Substitutions in a minibinder against a DUF4878 domain-containing protein

The surface covered by the binder combined several strands with neighboring helices, and mixed hydrophobic side chains with polar and charged ones. It belonged to a DUF4878 domain-containing protein from unclassified Acidobacteriota, and the sequence used may be one domain of that protein. All structures and effects on binding described here were computed, and none was tested by experiment.

Target sequence: MGSFARLNGMRSPAAASLLLLLSLTACGPSAERRATEEPRIEAAVRAYLVAMAEAYRTEDASRLAGVATQREVSGLERRLQDLGAEGRRLEVALDDLVIEEINQYNATNATVRTIERWDLQVVDRGSGTVLSESLGQRNRAAYHLVRERGTWLVLFRQLLQTVE

Starting binder, 74 residues: MELFKFLNMSDEEWRAFMILTIKTFGFYENGGFDPDSDEFFKFDNKPFTIADLKKASNETLFQIYIEAIKEAAR

Structure prediction before any mutation:
Amino acid sequence: MGSFARLNGMRSPAAASLLLLLSLTACGPSAERRATEEPRIEAAVRAYLVAMAEAYRTEDASRLAGVATQREVSGLERRLQDLGAEGRRLEVALDDLVIEEINQYNATNATVRTIERWDLQVVDRGSGTVLSESLGQRNRAAYHLVRERGTWLVLFRQLLQTVE
Amino acid sequence: MELFKFLNMSDEEWRAFMILTIKTFGFYENGGFDPDSDEFFKFDNKPFTIADLKKASNETLFQIYIEAIKEAAR
Repeated sequence: MGSFARLNGMRSPAAASLLLLLSLTACGPSAERRATEEPRIEAAVRAYLVAMAEAYRTEDASRLAGVATQREVSGLERRLQDLGAEGRRLEVALDDLVIEEINQYNATNATVRTIERWDLQVVDRGSGTVLSESLGQRNRAAYHLVRERGTWLVLFRQLLQTVE
Repeated sequence: MELFKFLNMSDEEWRAFMILTIKTFGFYENGGFDPDSDEFFKFDNKPFTIADLKKASNETLFQIYIEAIKEAAR
């Protein structure tokens, strides 16, 4: 079982090996373990947001593969199809991300709340003209993440109220 | 504010997803919900109905969704 968390933990390799051996002889729990999943959950949110922006830029929902569940991939695909039916494309840029709260409720479920600042532009696909924009608006967001096969994936993300 | 609709499901879709997930996760995986009941099981000893969920604000609905996931995962 020694699921071994990535070392981030500032221990010299030799010291970690010695502590493990001593733990075996002590017959007690040892743990430094590791690792709360919170850093991995935060990293998954950040990776999702990067992939989402890329998916809008390239008009390709499959960019979310590996960071979101298939349900969320399909949802983005529908939003891209709707934009494309109007001859439009979305440019998005995340300007700031504050993680307000991470809660892991069991081995496979977590929630995250953020405050996010986005620049958004709706662009005409044919001409490249910016049709409308919203720059620097801040919103709270809510996430539900699930862990599948060792990887945290975004099941959904929803922007909530404007902050200010 | 209108532009953020392109980053989200519509409120209607998002709310329906949360309500369906509350009913689905709690009932089928952990036995916490009864899909034929008016009550969202004994969460905090407060009974509420699907109609109550449909009327809740987005923030309130998300809190209930999170609590249902916590109960369903126990």

The starting binder could not be placed on the target with confidence. Each mutant was made from, and compared with, the best design up to that point, called the parent.

The binder was first changed by F4Q and I66V, and a large enhancement of binding was predicted. A defined pose emerged, with Q4 in the binder's first helix lying against target L120, Q137, N139 and L159 and hydrogen-bonding to N139. V66, in the fifth helix, only grazed target Y105 and T111. An amide plausibly suited the partly polar site around position 4, although neither substitution was tried alone. This mutant became the parent.

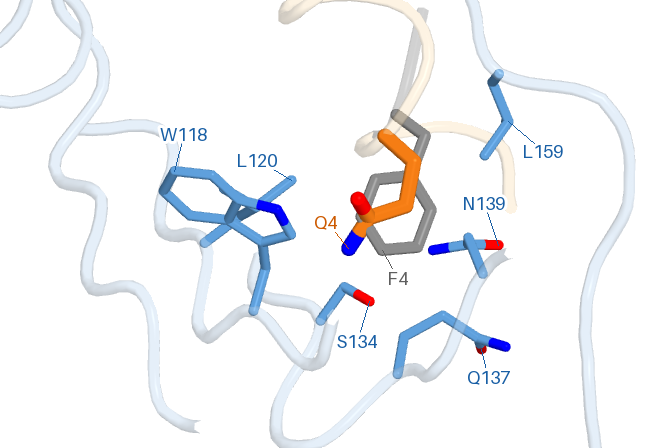
F4Q near target W118, L120, S134, Q137, N139 and L159, with the old side chain gray, the new one orange and target residues blue. Dashes in these pictures mark polar contacts in a single prediction; the text goes by what most predictions agree on, which may be fewer bonds.

The binder with F6L was expected to bind more avidly than the parent. Phenylalanine had packed against target L83, L90 and V122; leucine kept only L90, along with the backbone hydrogen bond to target Y56. Nearby, binder Q4 gained hydrogen bonds to target S134 and the backbones of W118 and S134. The smaller side chain may have let the first helix settle better. F6L was carried forward.

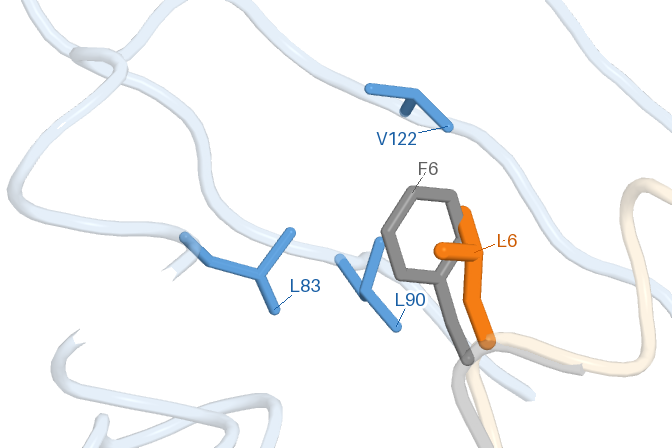
F6L with target L83, L90 and V122.

As for T24E with F62W, the binder ended up with worse predicted binding. Position 24 made no lasting contact in either form. In the fifth helix, tryptophan kept target T111, A142 and F156, added Y143 and L160, and left R113. The pose shifted, costing binder E59 its salt bridge to target R113 and binder D11 its hydrogen bond to target Q158. The parent was kept.

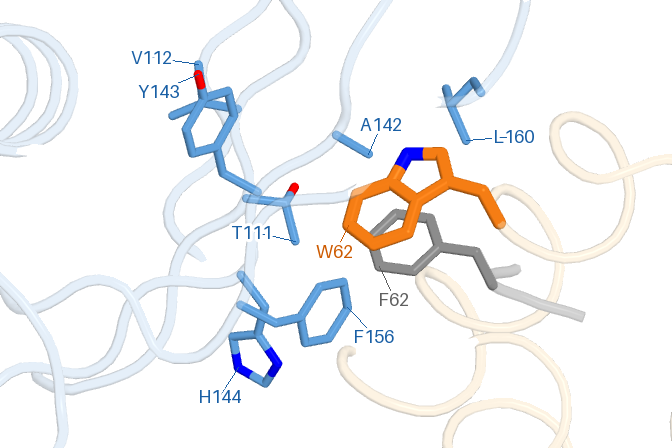
F62W with target T111, A142, Y143, F156 and L160.

F62W was then made alone, and the computed outcome was a steep decline in binding. The larger ring again reached target L160 and left R113, and the same salt bridge and hydrogen bond disappeared. In this parent, the extra bulk apparently cost more in polar contacts than it returned in packing.

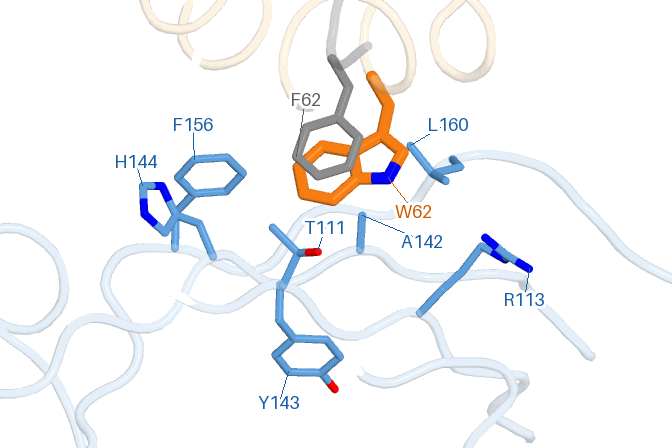
F62W with target T111, R113, A142, F156 and L160.

The sequence containing M1Q, N8L, E13K and M18L bound much more loosely in the prediction. Glutamine lost the hold that binder M1 had on target Q137, N139 and L159 through Q161. Leucine at loop position 8 still lay against target Q158 and L159, but lacked the asparagine's hydrogen bonds to R157 and the L159 backbone. The charge reversal at 13 removed a salt bridge to target R78, while position 18 stayed on target F156. The pose moved, and no single loss could be blamed.

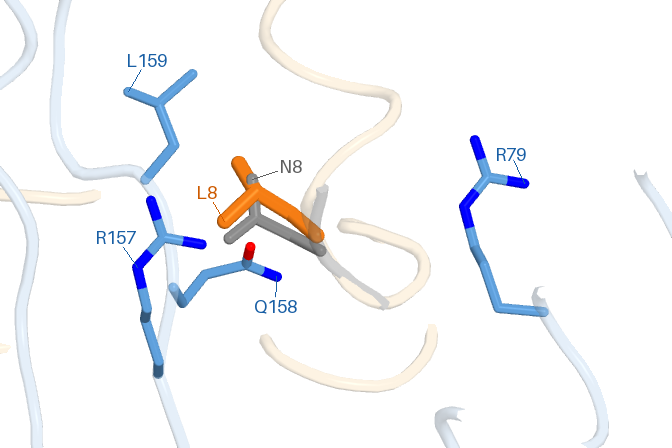
N8L with target R79, R157, Q158 and L159.

The combination of L7F, F17L, M18A and K70G was predicted to be strongly destabilizing for binding. Binder L7 had sat among target Y56, W118 and L120, and phenylalanine extended that packing to M52, L90, V92 and R157 in a shifted pose. The three smaller side chains largely withdrew from the target, position 17 from R71 and F156, 18 from F156, and 70 from Y105. A fuller pocket at position 7 evidently did not offset the other changes.

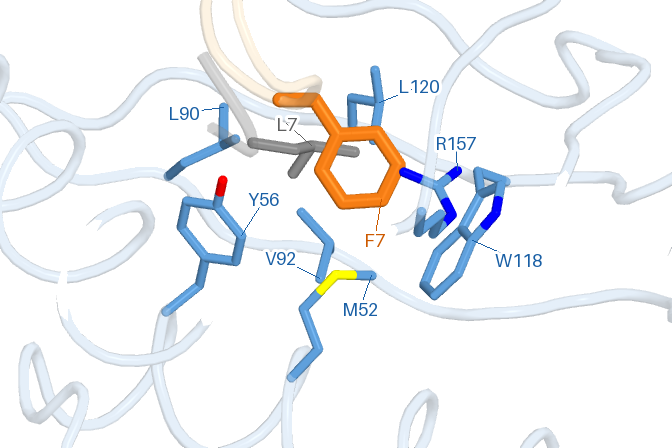
L7F with target M52, Y56, L90, V92, W118, L120 and R157.

The binder was next changed by K5E alone, and a severe impairment of binding was predicted. Both side chains only brushed target L159, so direct contacts did not explain the result. The pose shifted, separating binder W14 from target L160 and binder E59 from target R113. The charge reversal may have acted at longer range or through the binder's own helix.

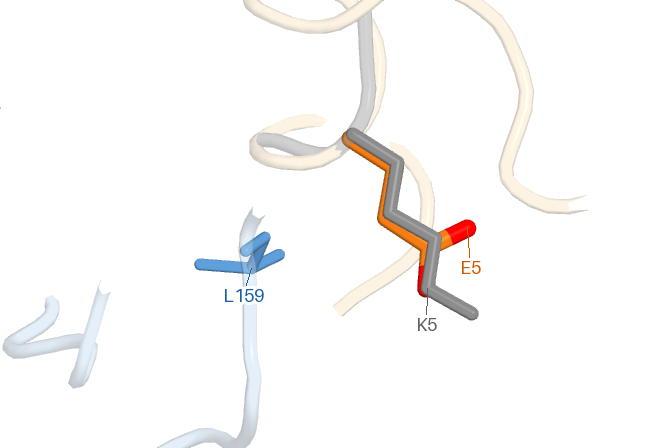
K5E beside target L159.

With M1V, L3Y, D44E and I69L, the binder was expected to bind about as avidly as the parent. V1 kept a backbone hydrogen bond to target Q137 but now packed on T162. Y3 stayed on target S132 and S134 while losing L120, V122 and E133. Position 69 moved from target N109 and H144 to Y105, and position 44 remained off the interface. New contacts from binder N58 to target L159 and L160 may have balanced the losses. The parent was retained.

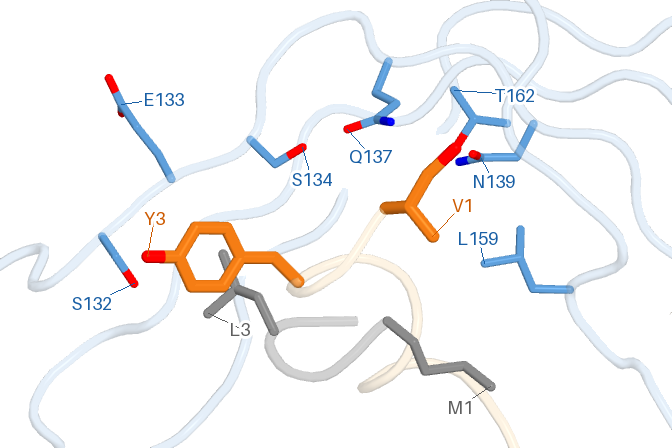
L3Y and M1V with target S132, S134, Q137 and T162.

As for L7A, the binder ended up with far worse predicted binding. Alanine gave up target Y56, W118 and L120, resting on L159 instead with a backbone hydrogen bond to R79. In the altered pose, binder L3 also left target L120 and S132. A methyl group was probably too small to anchor the first helix in this hydrophobic pocket.

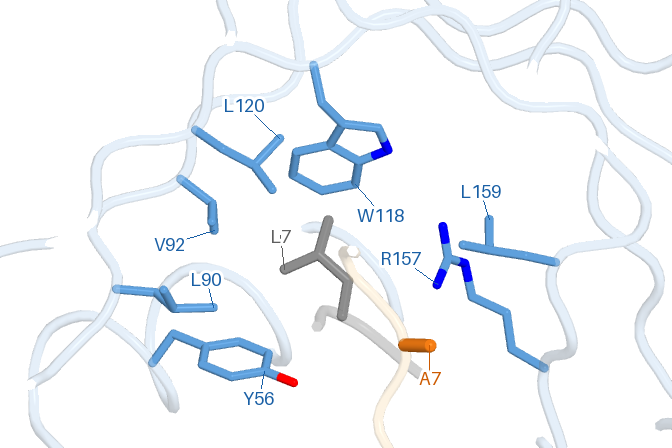
L7A with target Y56, W118, L120, R157 and L159.

Another mutant combined N8V, D11P, F62W and Q63D, and the modeled outcome was a decline in binding. V8 packed along target R157 to L159 without the asparagine's hydrogen bonds, and P11 could not maintain the aspartate's bond to target Q158. W62 again reached target Y143 and L160, while position 63 scarcely met target R113 before or after. Exchanging polar contacts for packing seemed unprofitable along this strand, though the effects were not separated.

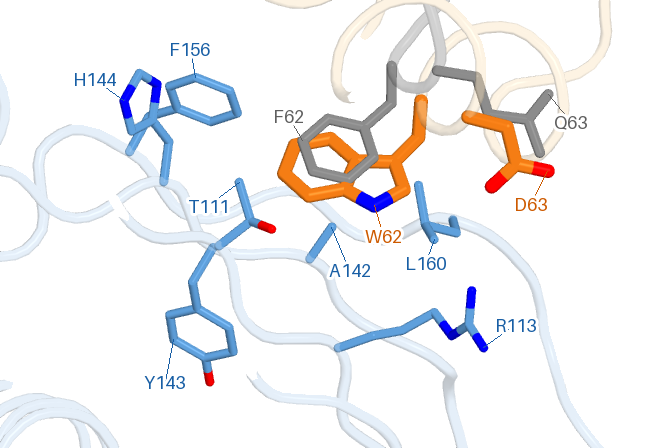
F62W and Q63D with target T111, R113, A142, Y143, F156 and L160.

The sequence containing L7K and K70R was predicted to bind far more loosely. No reliable pose remained, so there were no new contacts to interpret. K70R was a conservative change beside target Y105, whereas L7K put a charge where leucine had met target Y56, W118 and L120, making it the likelier cause.

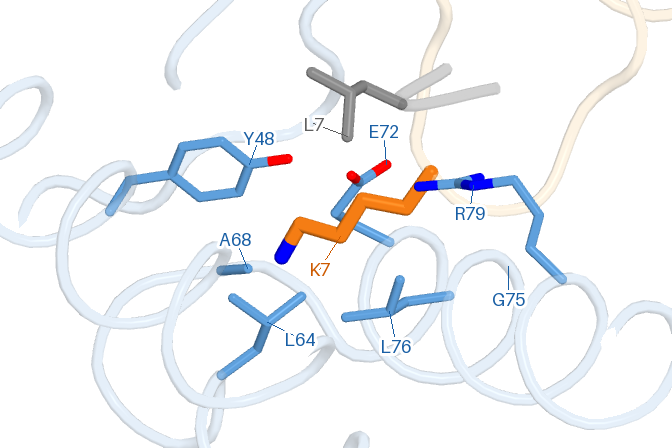
L7K, with the mutant laid onto the parent's pose, near target Y48, E72, G75, L76 and R79.

L7Q by itself was computed to be destabilizing for binding. Glutamine left the leucine's pocket and hydrogen-bonded to target Q158 and the L159 backbone. As the pose shifted, binder L6 moved onto target M52 and Y56, and binder L3 lost target L120 and V122. The new polar bonds apparently could not replace a buried leucine.

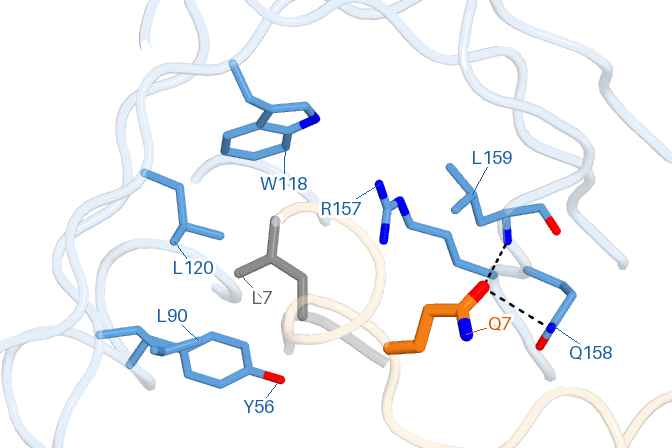
L7Q with target Y56, W118, L120, Q158 and L159.

When the binder was changed by L7E and E67L, a large impairment was predicted. Position 67 had no persistent contact either way. Glutamate at 7 lost the hydrophobic packing and made only backbone hydrogen bonds, to target Y56 and R79, while binder L3 again slipped off target L120. This fitted a pocket unsuited to charge of either sign.

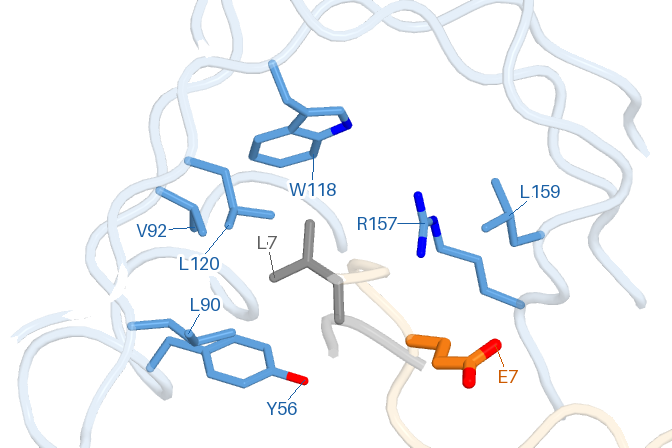
L7E with target Y56, W118, L120 and R157.

The binder with F17V and E67D was expected to match the parent in binding. F17, in the second helix, had packed on target R71 and F156, whereas valine only skimmed R71; position 67 stayed clear of the target. The pose adjusted, bringing binder N58 onto target L160 and binder Q63 into a hydrogen bond with target R113, perhaps in compensation. The ring at 17 seemed dispensable here, but the parent was kept.

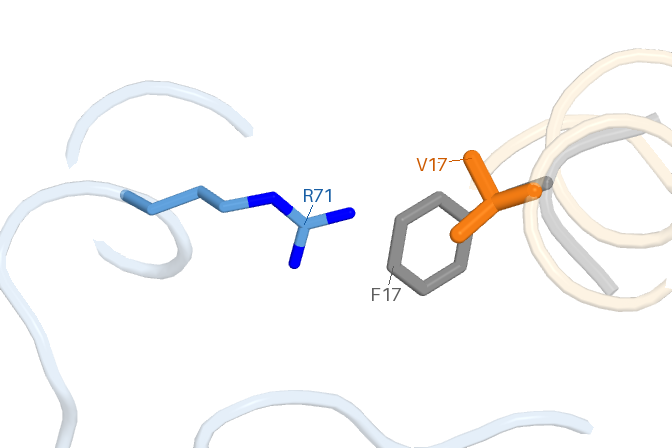
F17V beside target R71, with the parent laid onto the new pose.

As for L6A, the binder ended up with weaker predicted binding. The backbone hydrogen bond to target Y56 survived, but the packing on target L90 was lost. Taken with F6L, this suggested that position 6 needed a medium-sized hydrophobic side chain.

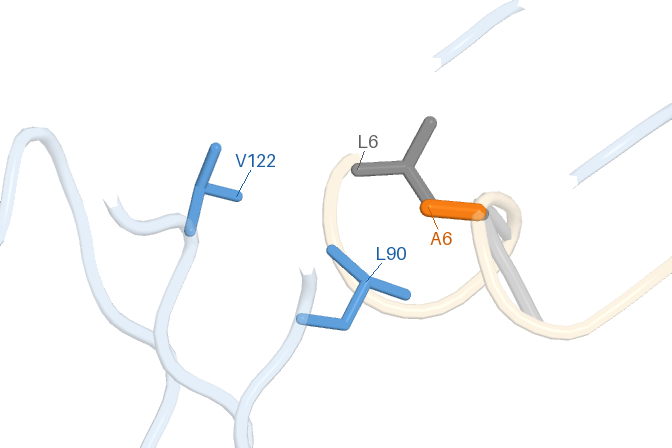
L6A with target L90 and V122.

M18Q, T24E, E59L and F62W were made together, and the predicted outcome was an improvement. Q18 kept the methionine's packing on target F156 and added a hydrogen bond to Q158. L59 exchanged the salt bridge to target R113 for packing on L160. W62 spread across target T111, A142, Y143, H144, F156 and L160, while E24 made no stable contact. The pose shifted, bringing binder M9 against target E72 and G75 and taking binder L7 off target L120. Since T24E with F62W had fared worse, the difference lay in M18Q, E59L or both, possibly because they supported a pose that suited tryptophan. This mutant became the parent.

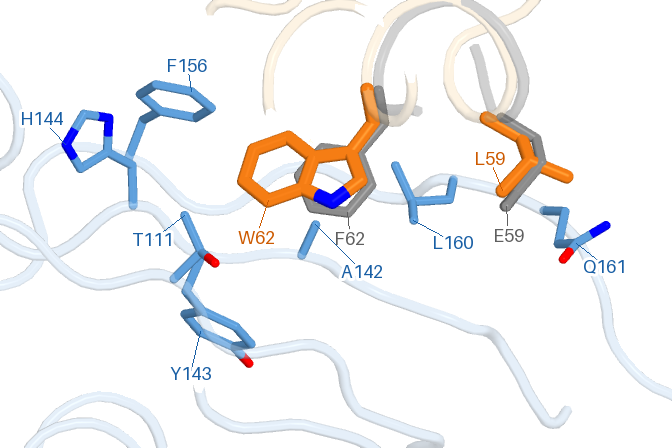
F62W and E59L with target T111, A142, Y143, H144, F156 and L160, with the previous parent laid onto the new pose.

The sequence containing Q4Y, K5I, T21V and L59M bound more loosely in the prediction. Binder Q4 had hydrogen-bonded to target W118, S134 and N139; tyrosine lay instead against target R79 and L83 and bonded to E86. I5 moved onto target L120, which binder L3 vacated. V21 lost the threonine's contact with target F4, and M59 kept target L160 while adding Q161. Rearrangement of the first helix was a plausible cause of the decline.

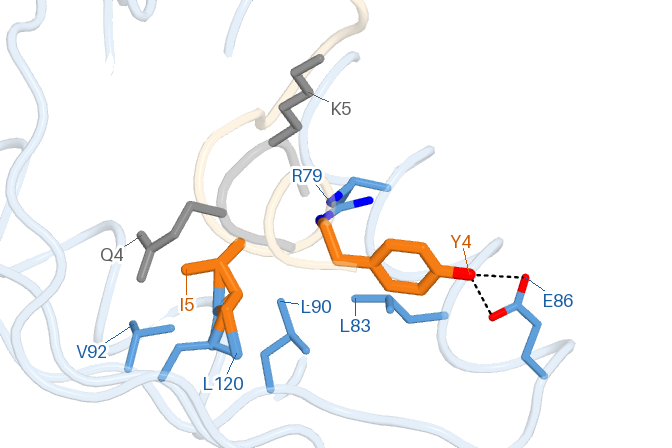
Q4Y and K5I with target R79, L83, E86 and L120, with the parent laid onto the new pose.

Q18H alone was predicted to be strongly destabilizing for binding. Histidine still packed on target F156 but lost the hydrogen bond to Q158. The pose shifted, and binder L7 and N8 lost hydrogen bonds to target R157 and L159, respectively. The flexible amide probably offered a geometry that the ring could not reproduce.

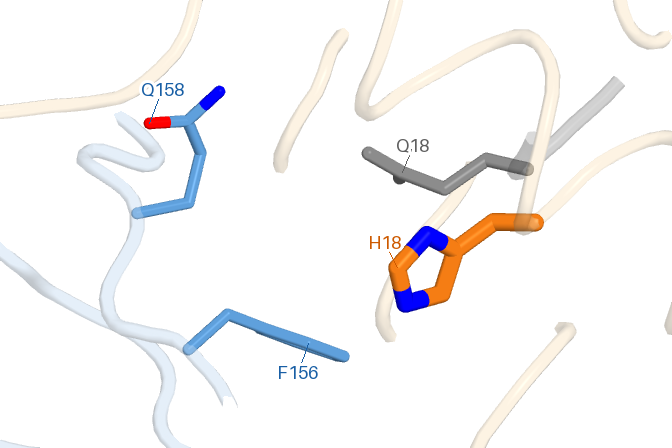
Q18H with target F156 and Q158.

The binder was changed by S10F, D11I, L59W and R74W, and impaired binding was predicted. F10 packed on target R79, where serine had made little contact, and W59 added target R113 and R140 to L160. W74 hardly reached target N106. However, I11 lost the aspartate's hydrogen bond to target Q158, and in the shifted pose binder Q4 lost its bonds to the target's W118 and S134 backbones. The added aromatic surface apparently did not compensate.

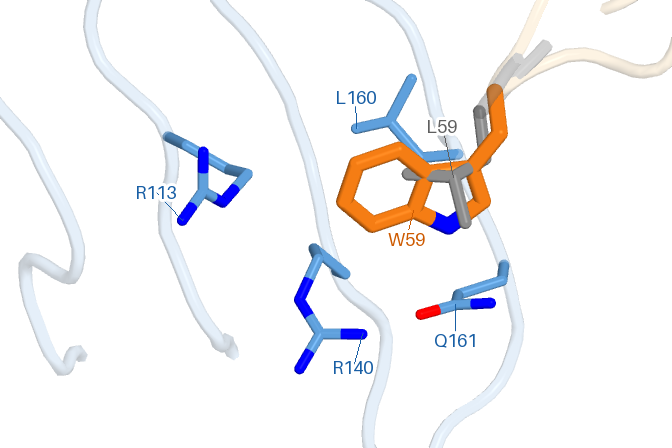
L59W with target R113, R140, L160 and Q161.

The best design overall was therefore the mutant that introduced M18Q, T24E, E59L and F62W on top of F4Q, I66V and F6L. It had a confidently modeled interface and was predicted to bind far better than the starting binder.

Final binder: MELQKLLNMSDEEWRAFQILTIKEFGFYENGGFDPDSDEFFKFDNKPFTIADLKKASNLTLWQIYVEAIKEAAR

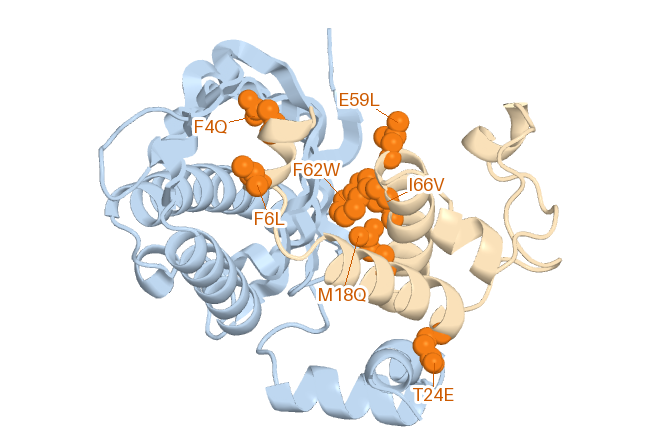
The final complex, with the target pale blue, the binder pale orange and side chains that differ from the start shown as orange spheres.

The predictions favored a first helix anchored by leucine at binder position 7, against target Y56 and W118, and by another leucine at 6, against target L90 and L120. Glutamine at 4 supplied hydrogen bonds to the target's strands at W118, S134 and N139, with binder L3 packed alongside. Along target Q158 and L159, they favored hydrogen-bonding side chains, namely binder N8, D11 and especially Q18. Binder E13 paired with target R71 and R78, and binder W14 covered target L155 and F156. In the fifth helix, tryptophan at 62 was favored on the patch around target A142, F156 and L160 only in the company of binder Q18 and L59.

The predictions argued against small, polar or charged residues at binder position 7, alanine at 6, glutamate at 5 and histidine at 18. Mutants that replaced the polar side chains at 4, 8 or 11 with hydrophobic or aromatic ones also fared worse, although each carried other substitutions. Added bulk was generally disfavored when it came at the expense of the hydrogen bonds to the target's strands.